The target is a response regulator transcription factor from Chloroflexota, or possibly one domain of it: MRGGDVTQVSGKEYERGIVAGQKHVLVIDDDPDFLDYVTIVLSANDYRVRTARSAGEGLEMMRQDLPDLVMLDVMISYALDGWDVSRQMQSDSRLRDIPVLIVSAIVSREDDDLLASDKGGRVDAFMSKPLEPSALLSCVAGLIRTS

The starting design is a helical minibinder of 68 residues: MKEELKKLKKIFSKEEIKEIEEELKEFIELLGEGYRIARKKGKDPEGFLEAIFMFYEIRRELRKLRKQ

The binder's second and third helices face a mostly helical site on the target. It includes acidic Asp33 and Asp36, a largely nonpolar patch of Tyr37, Ile40, Val41 and Pro133, a helix end at Ala44 and Asn45, and loop residues Asp46 and Pro130 to Glu132. Every structure and binding effect here is a computed guess, presumably reasonable but never measured. Each round edits the baseline, the best binder so far.

What does Arg36Asn do to the binder's second helix, where the arginine rests against the target's Ala44? The variant is predicted to bind far more weakly. It has no reliable placement on the target, perhaps because asparagine is too short to cover the alanine.

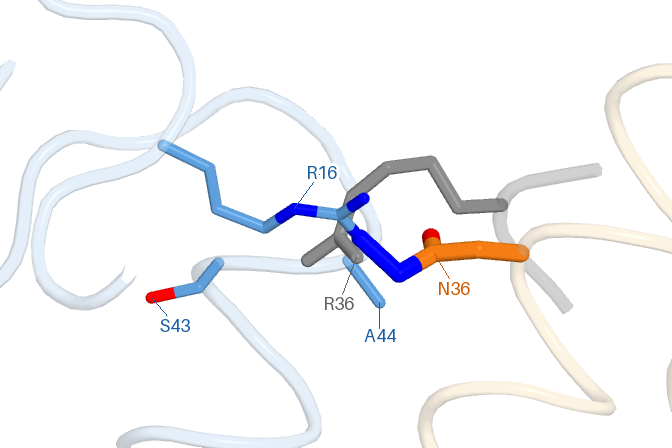
Arg36Asn near the target's Arg16, Ser43 and Ala44, with the old side chain gray, the new one orange and target residues blue. Dashes in these pictures mark polar contacts in a single prediction; a bond that most other predictions lack is treated as absent in the text.

How about Met54Phe, at a third-helix position with no consistent target contact? The score is essentially unchanged. The ring finds no lasting partner either, so the interface probably never encounters it.

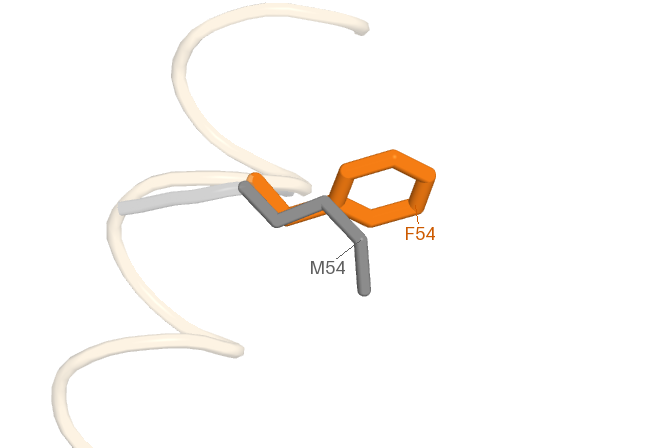
Met54Phe, with no target residue near enough to draw.

Tyr35, on the second helix, lies against the target's Ala44 and Asn45 and hydrogen-bonds to the latter. What follows from Tyr35Lys? It is far inferior by the score, and its position on the target becomes uncertain. A flexible, charged chain likely cannot replace a ring that both packs and offers a hydroxyl.

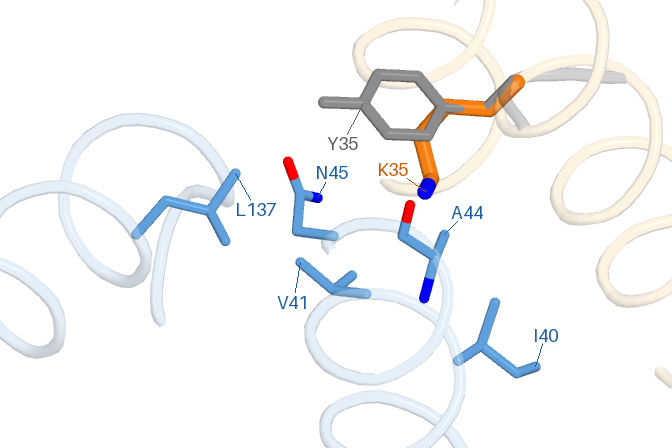
Tyr35Lys beside the target's Ile40, Val41, Ala44, Asn45 and Leu137.

What happens with Ile52Trp, which enlarges a third-helix residue touching the target's Tyr37? Predicted binding is much weaker. No convincing complex emerges, suggesting that the space is too tight for tryptophan.

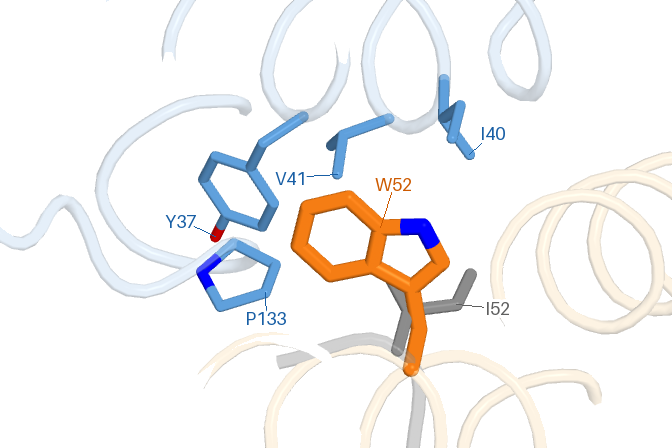
Ile52Trp among the target's Tyr37, Ile40, Val41 and Pro133.

On the second helix, Lys25 forms a salt bridge with the target's Asp36. Where does Lys25Glu lead? This binder is predicted to bind more weakly, and its docking is unclear. The reversal presumably turns attraction into repulsion.

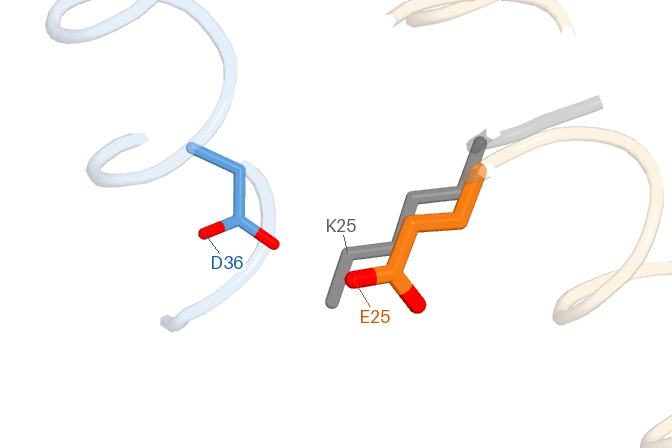
Lys25Glu and the target's Asp36.

Phe53, on the third helix, touches the target's Tyr37 and the whole stretch from Pro130 to Pro133. How does Phe53Leu fare? It is inferior by the score, with no dependable binding arrangement. Leucine is still nonpolar, but this baseline may need the ring's broader coverage.

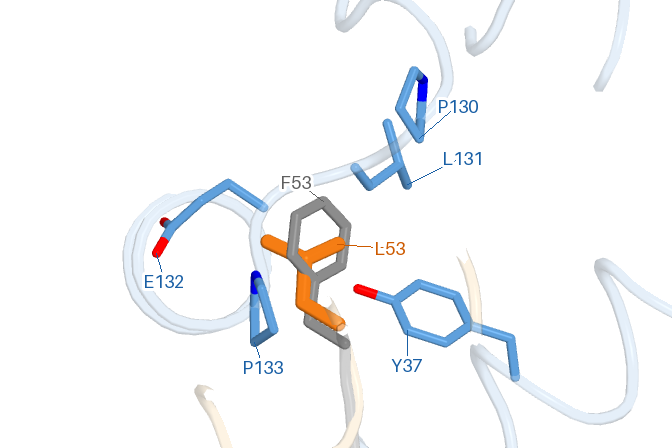
Phe53Leu with the target's Tyr37 and Pro130 to Pro133.

One turn away, the binder's Leu49 sits against the target's Pro133. What comes of Leu49Glu? Weaker binding is predicted. The complex is poorly defined, plausibly because a carboxylate would shed water against a nonpolar surface without gaining a partner.

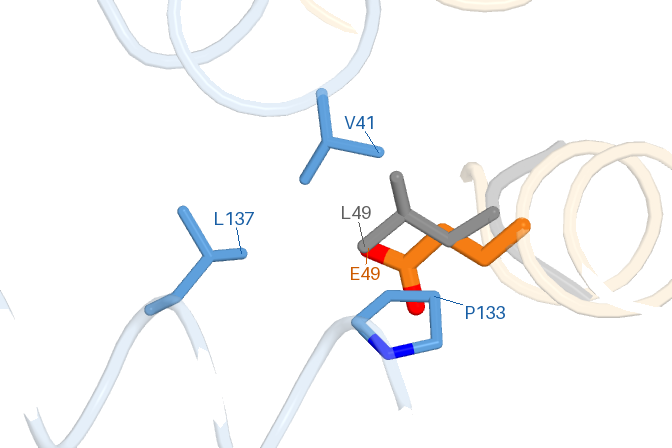
Leu49Glu near the target's Val41, Pro133 and Leu137.

Arg39, on the second helix, hydrogen-bonds to the target's Ala44 backbone, touches Asn45 and pairs with Asp46. What is the effect of Arg39Pro? The design is expected to bind more weakly and cannot be placed with confidence. Proline cannot donate that hydrogen bond and may also distort the helix.

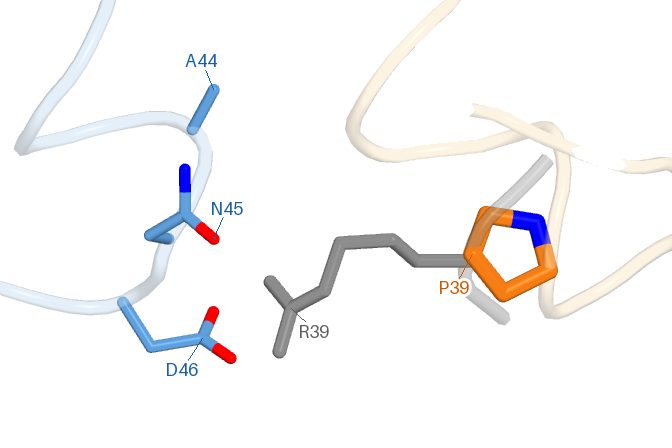
Arg39Pro facing the target's Ala44, Asn45 and Asp46.

And Tyr35Arg, replacing the binder's ring at the target's Ala44 and Asn45? By the score it is far inferior, again without a trustworthy placement. Arginine can donate hydrogen bonds, so this result and lysine's suggest a need for an uncharged ring.

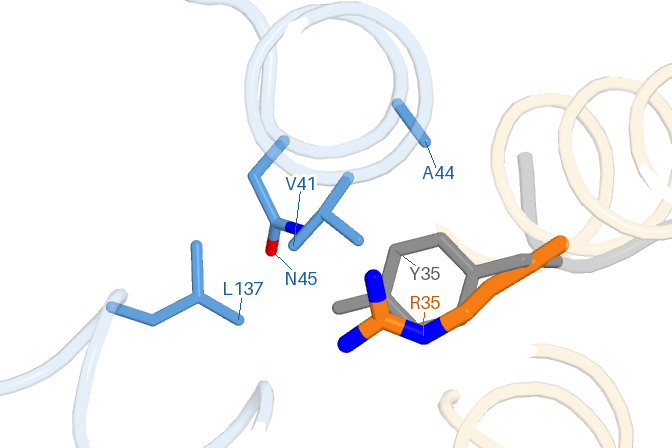
Tyr35Arg beside the target's Val41, Ala44, Asn45 and Leu137.

Late in the third helix, Arg63 makes salt bridges with the target's Asp31 and Asp33. What does Arg63Ala change? Predicted binding stays about level. Alanine keeps no regular contact, so those bridges, probably exposed to water, seem to contribute little.

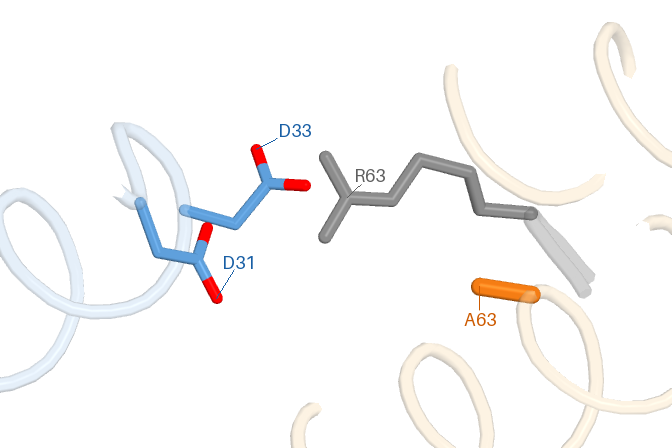
Arg63Ala with the target's Asp31 and Asp33.

What about Arg39Lys, in place of the binder's arginine that meets the target's Ala44, Asn45 and Asp46? The two are about equal by the score. Lysine loses the salt bridge but keeps the bond to the Ala44 backbone and adds one to Asn45. A long hydrogen-bond donor appears sufficient.

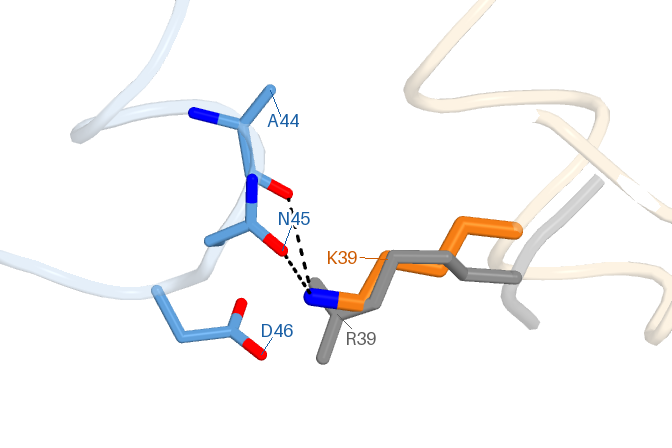
Arg39Lys facing the target's Ala44, Asn45 and Asp46.

How does Ile52Tyr play out where the binder's isoleucine meets the target's Tyr37? It is predicted to bind much more weakly, with no settled position on the target. As with tryptophan, crowding is the likely cause.

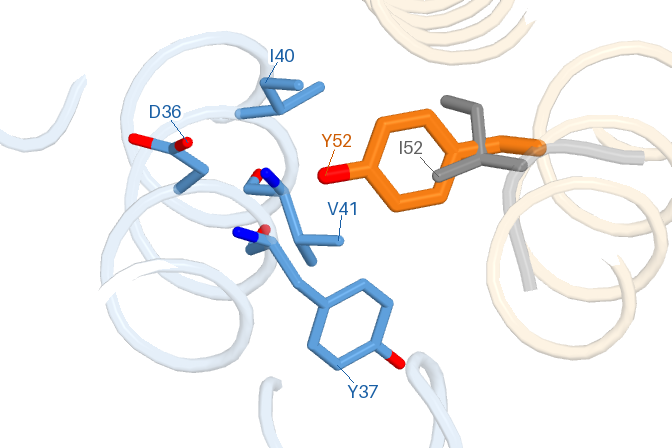
Ile52Tyr among the target's Asp36, Tyr37, Ile40 and Val41.

Glu57, on the third helix, leans on the target's Pro130. What does Glu57Leu bring? The variant is predicted to bind more tightly and becomes the baseline. Leucine touches the same proline, so the benefit may come from removing a negative charge near an acid-rich site.

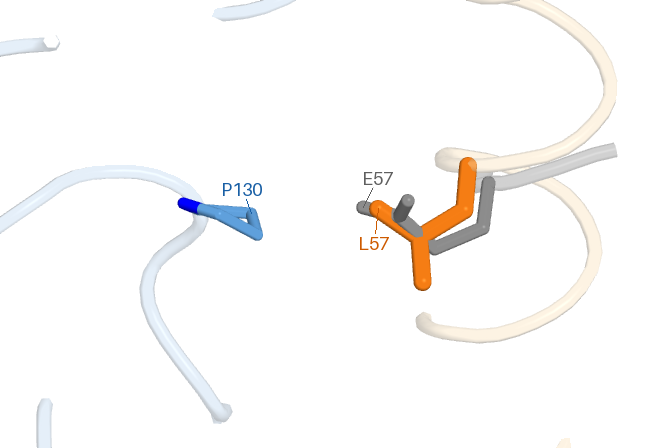
Glu57Leu and the target's Pro130.

A turn further along, the binder's Arg60 only grazes the target's Asp33 and Pro130. What is the result of Arg60Ser? It is superior by the score and is carried forward. Serine merely brushes Asp33, and the contacts do not explain the gain.

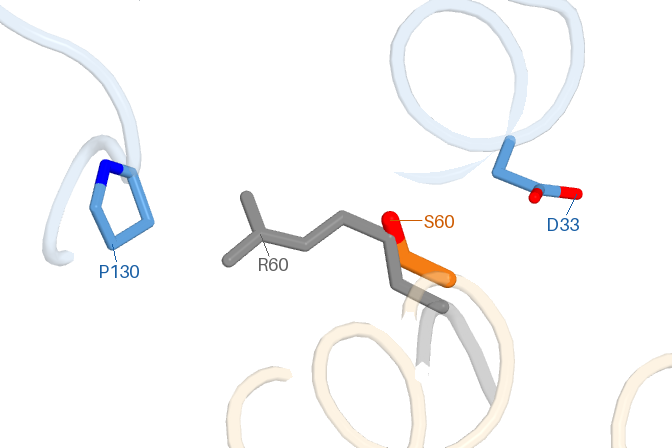
Arg60Ser near the target's Asp33 and Pro130.

The binder's Glu46, early in the third helix, has no persistent target contact. What does Glu46Arg do? Predicted binding weakens. The new arginine also stays clear of the target, while the binder's Arg63 gains a salt bridge with the target's Asp31. Neither observation accounts for the loss.

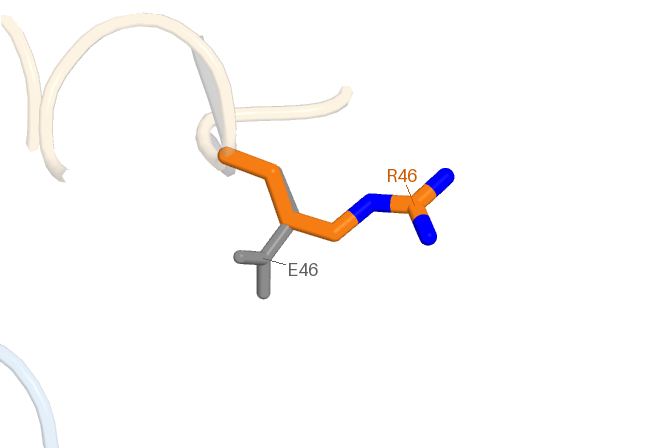
Glu46Arg, with no target residue close enough to appear.

On the second helix, Ile28 just skims the target's Ile40. Where does Ile28Met leave the design? It is predicted to bind far more tightly, making it the new baseline. Methionine packs against both Tyr37 and Ile40, probably filling space that the shorter, branched isoleucine could not reach. Elsewhere, the binder's Lys25 and Arg63 gain packing on the target's Asp36 and Pro32 respectively, though the binder's Glu21 comes near the like-charged Asp33.

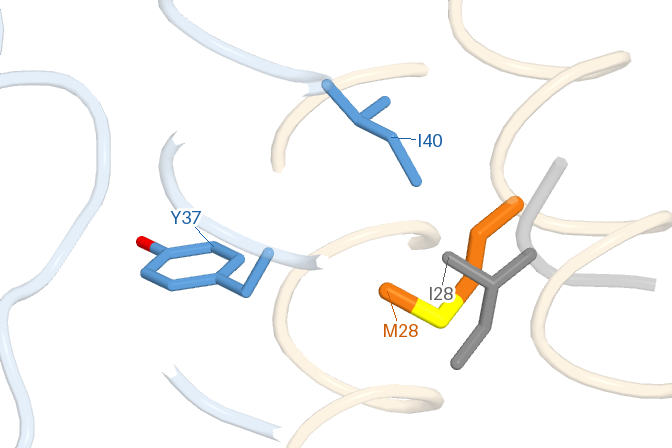
Ile28Met with the target's Tyr37 and Ile40.

What happens when Leu57Arg replaces the binder's leucine on the target's Pro130? The score hardly moves, and leucine stays. Arginine makes no sustained contact, which suggests that avoiding glutamate matters more here than covering the proline.

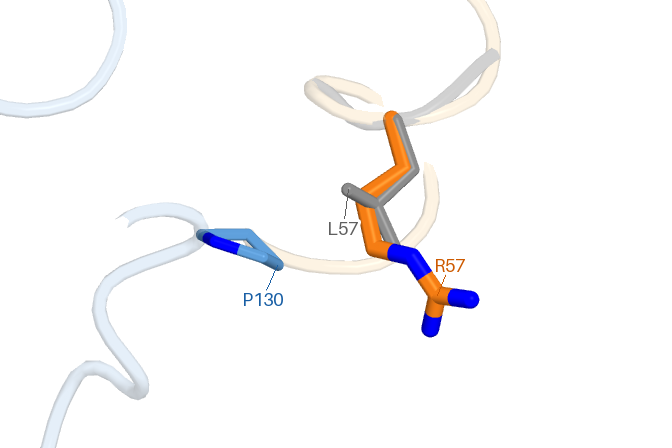
Leu57Arg and the target's Pro130.

How does Phe53Leu fare on this baseline, where the binder's ring still spans the target's Tyr37 and Pro130 to Pro133? Predicted binding is about the same, and phenylalanine is retained. Leucine touches only Tyr37 and Pro133, while the binder's Glu46 gains a hydrogen bond to the target's Ser134. This edit was costly earlier, so the intervening edits may together have made the interface less reliant on the ring.

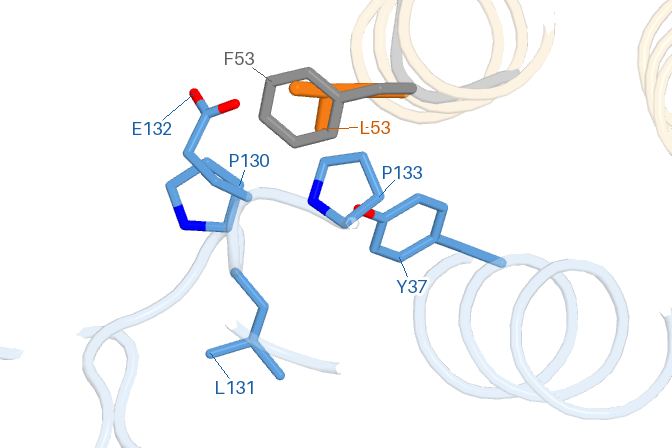
Phe53Leu beside the target's Tyr37 and Pro130 to Pro133.

The best design carries Ile28Met/Glu57Leu/Arg60Ser, has a confidently modelled interface and is far superior to the start by the score: MKEELKKLKKIFSKEEIKEIEEELKEFMELLGEGYRIARKKGKDPEGFLEAIFMFYLIRSELRKLRKQ

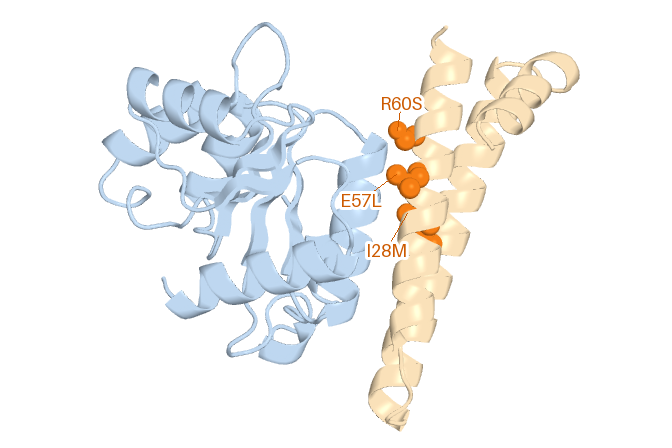
The final complex, with the target pale blue, the binder pale orange and side chains that differ from the start as orange spheres.

The predictions favor a well-fitted nonpolar core over the target's Tyr37, Ile40, Val41 and Pro133. On the binder, that means a long, flexible methionine at 28, leucine at 49 and compact isoleucine at 52. Phenylalanine is the safer choice at 53, although leucine is tolerated in the improved design.

Around the core, they favor the binder's Tyr35 and Arg36 against the target's Ala44 helix end, arginine or lysine at 39 to bond with its backbone, and Lys25 opposite the target's Asp36. Leucine or arginine serves at binder position 57, and serine is preferred to arginine at 60. The binder's Arg63 salt bridges appear dispensable.

On the binder, the predictions argue against acids at 25, 49 and 57, large rings at 52, positive charges at 35, asparagine at 36, proline at 39 and, for reasons the contacts leave open, arginine at 46.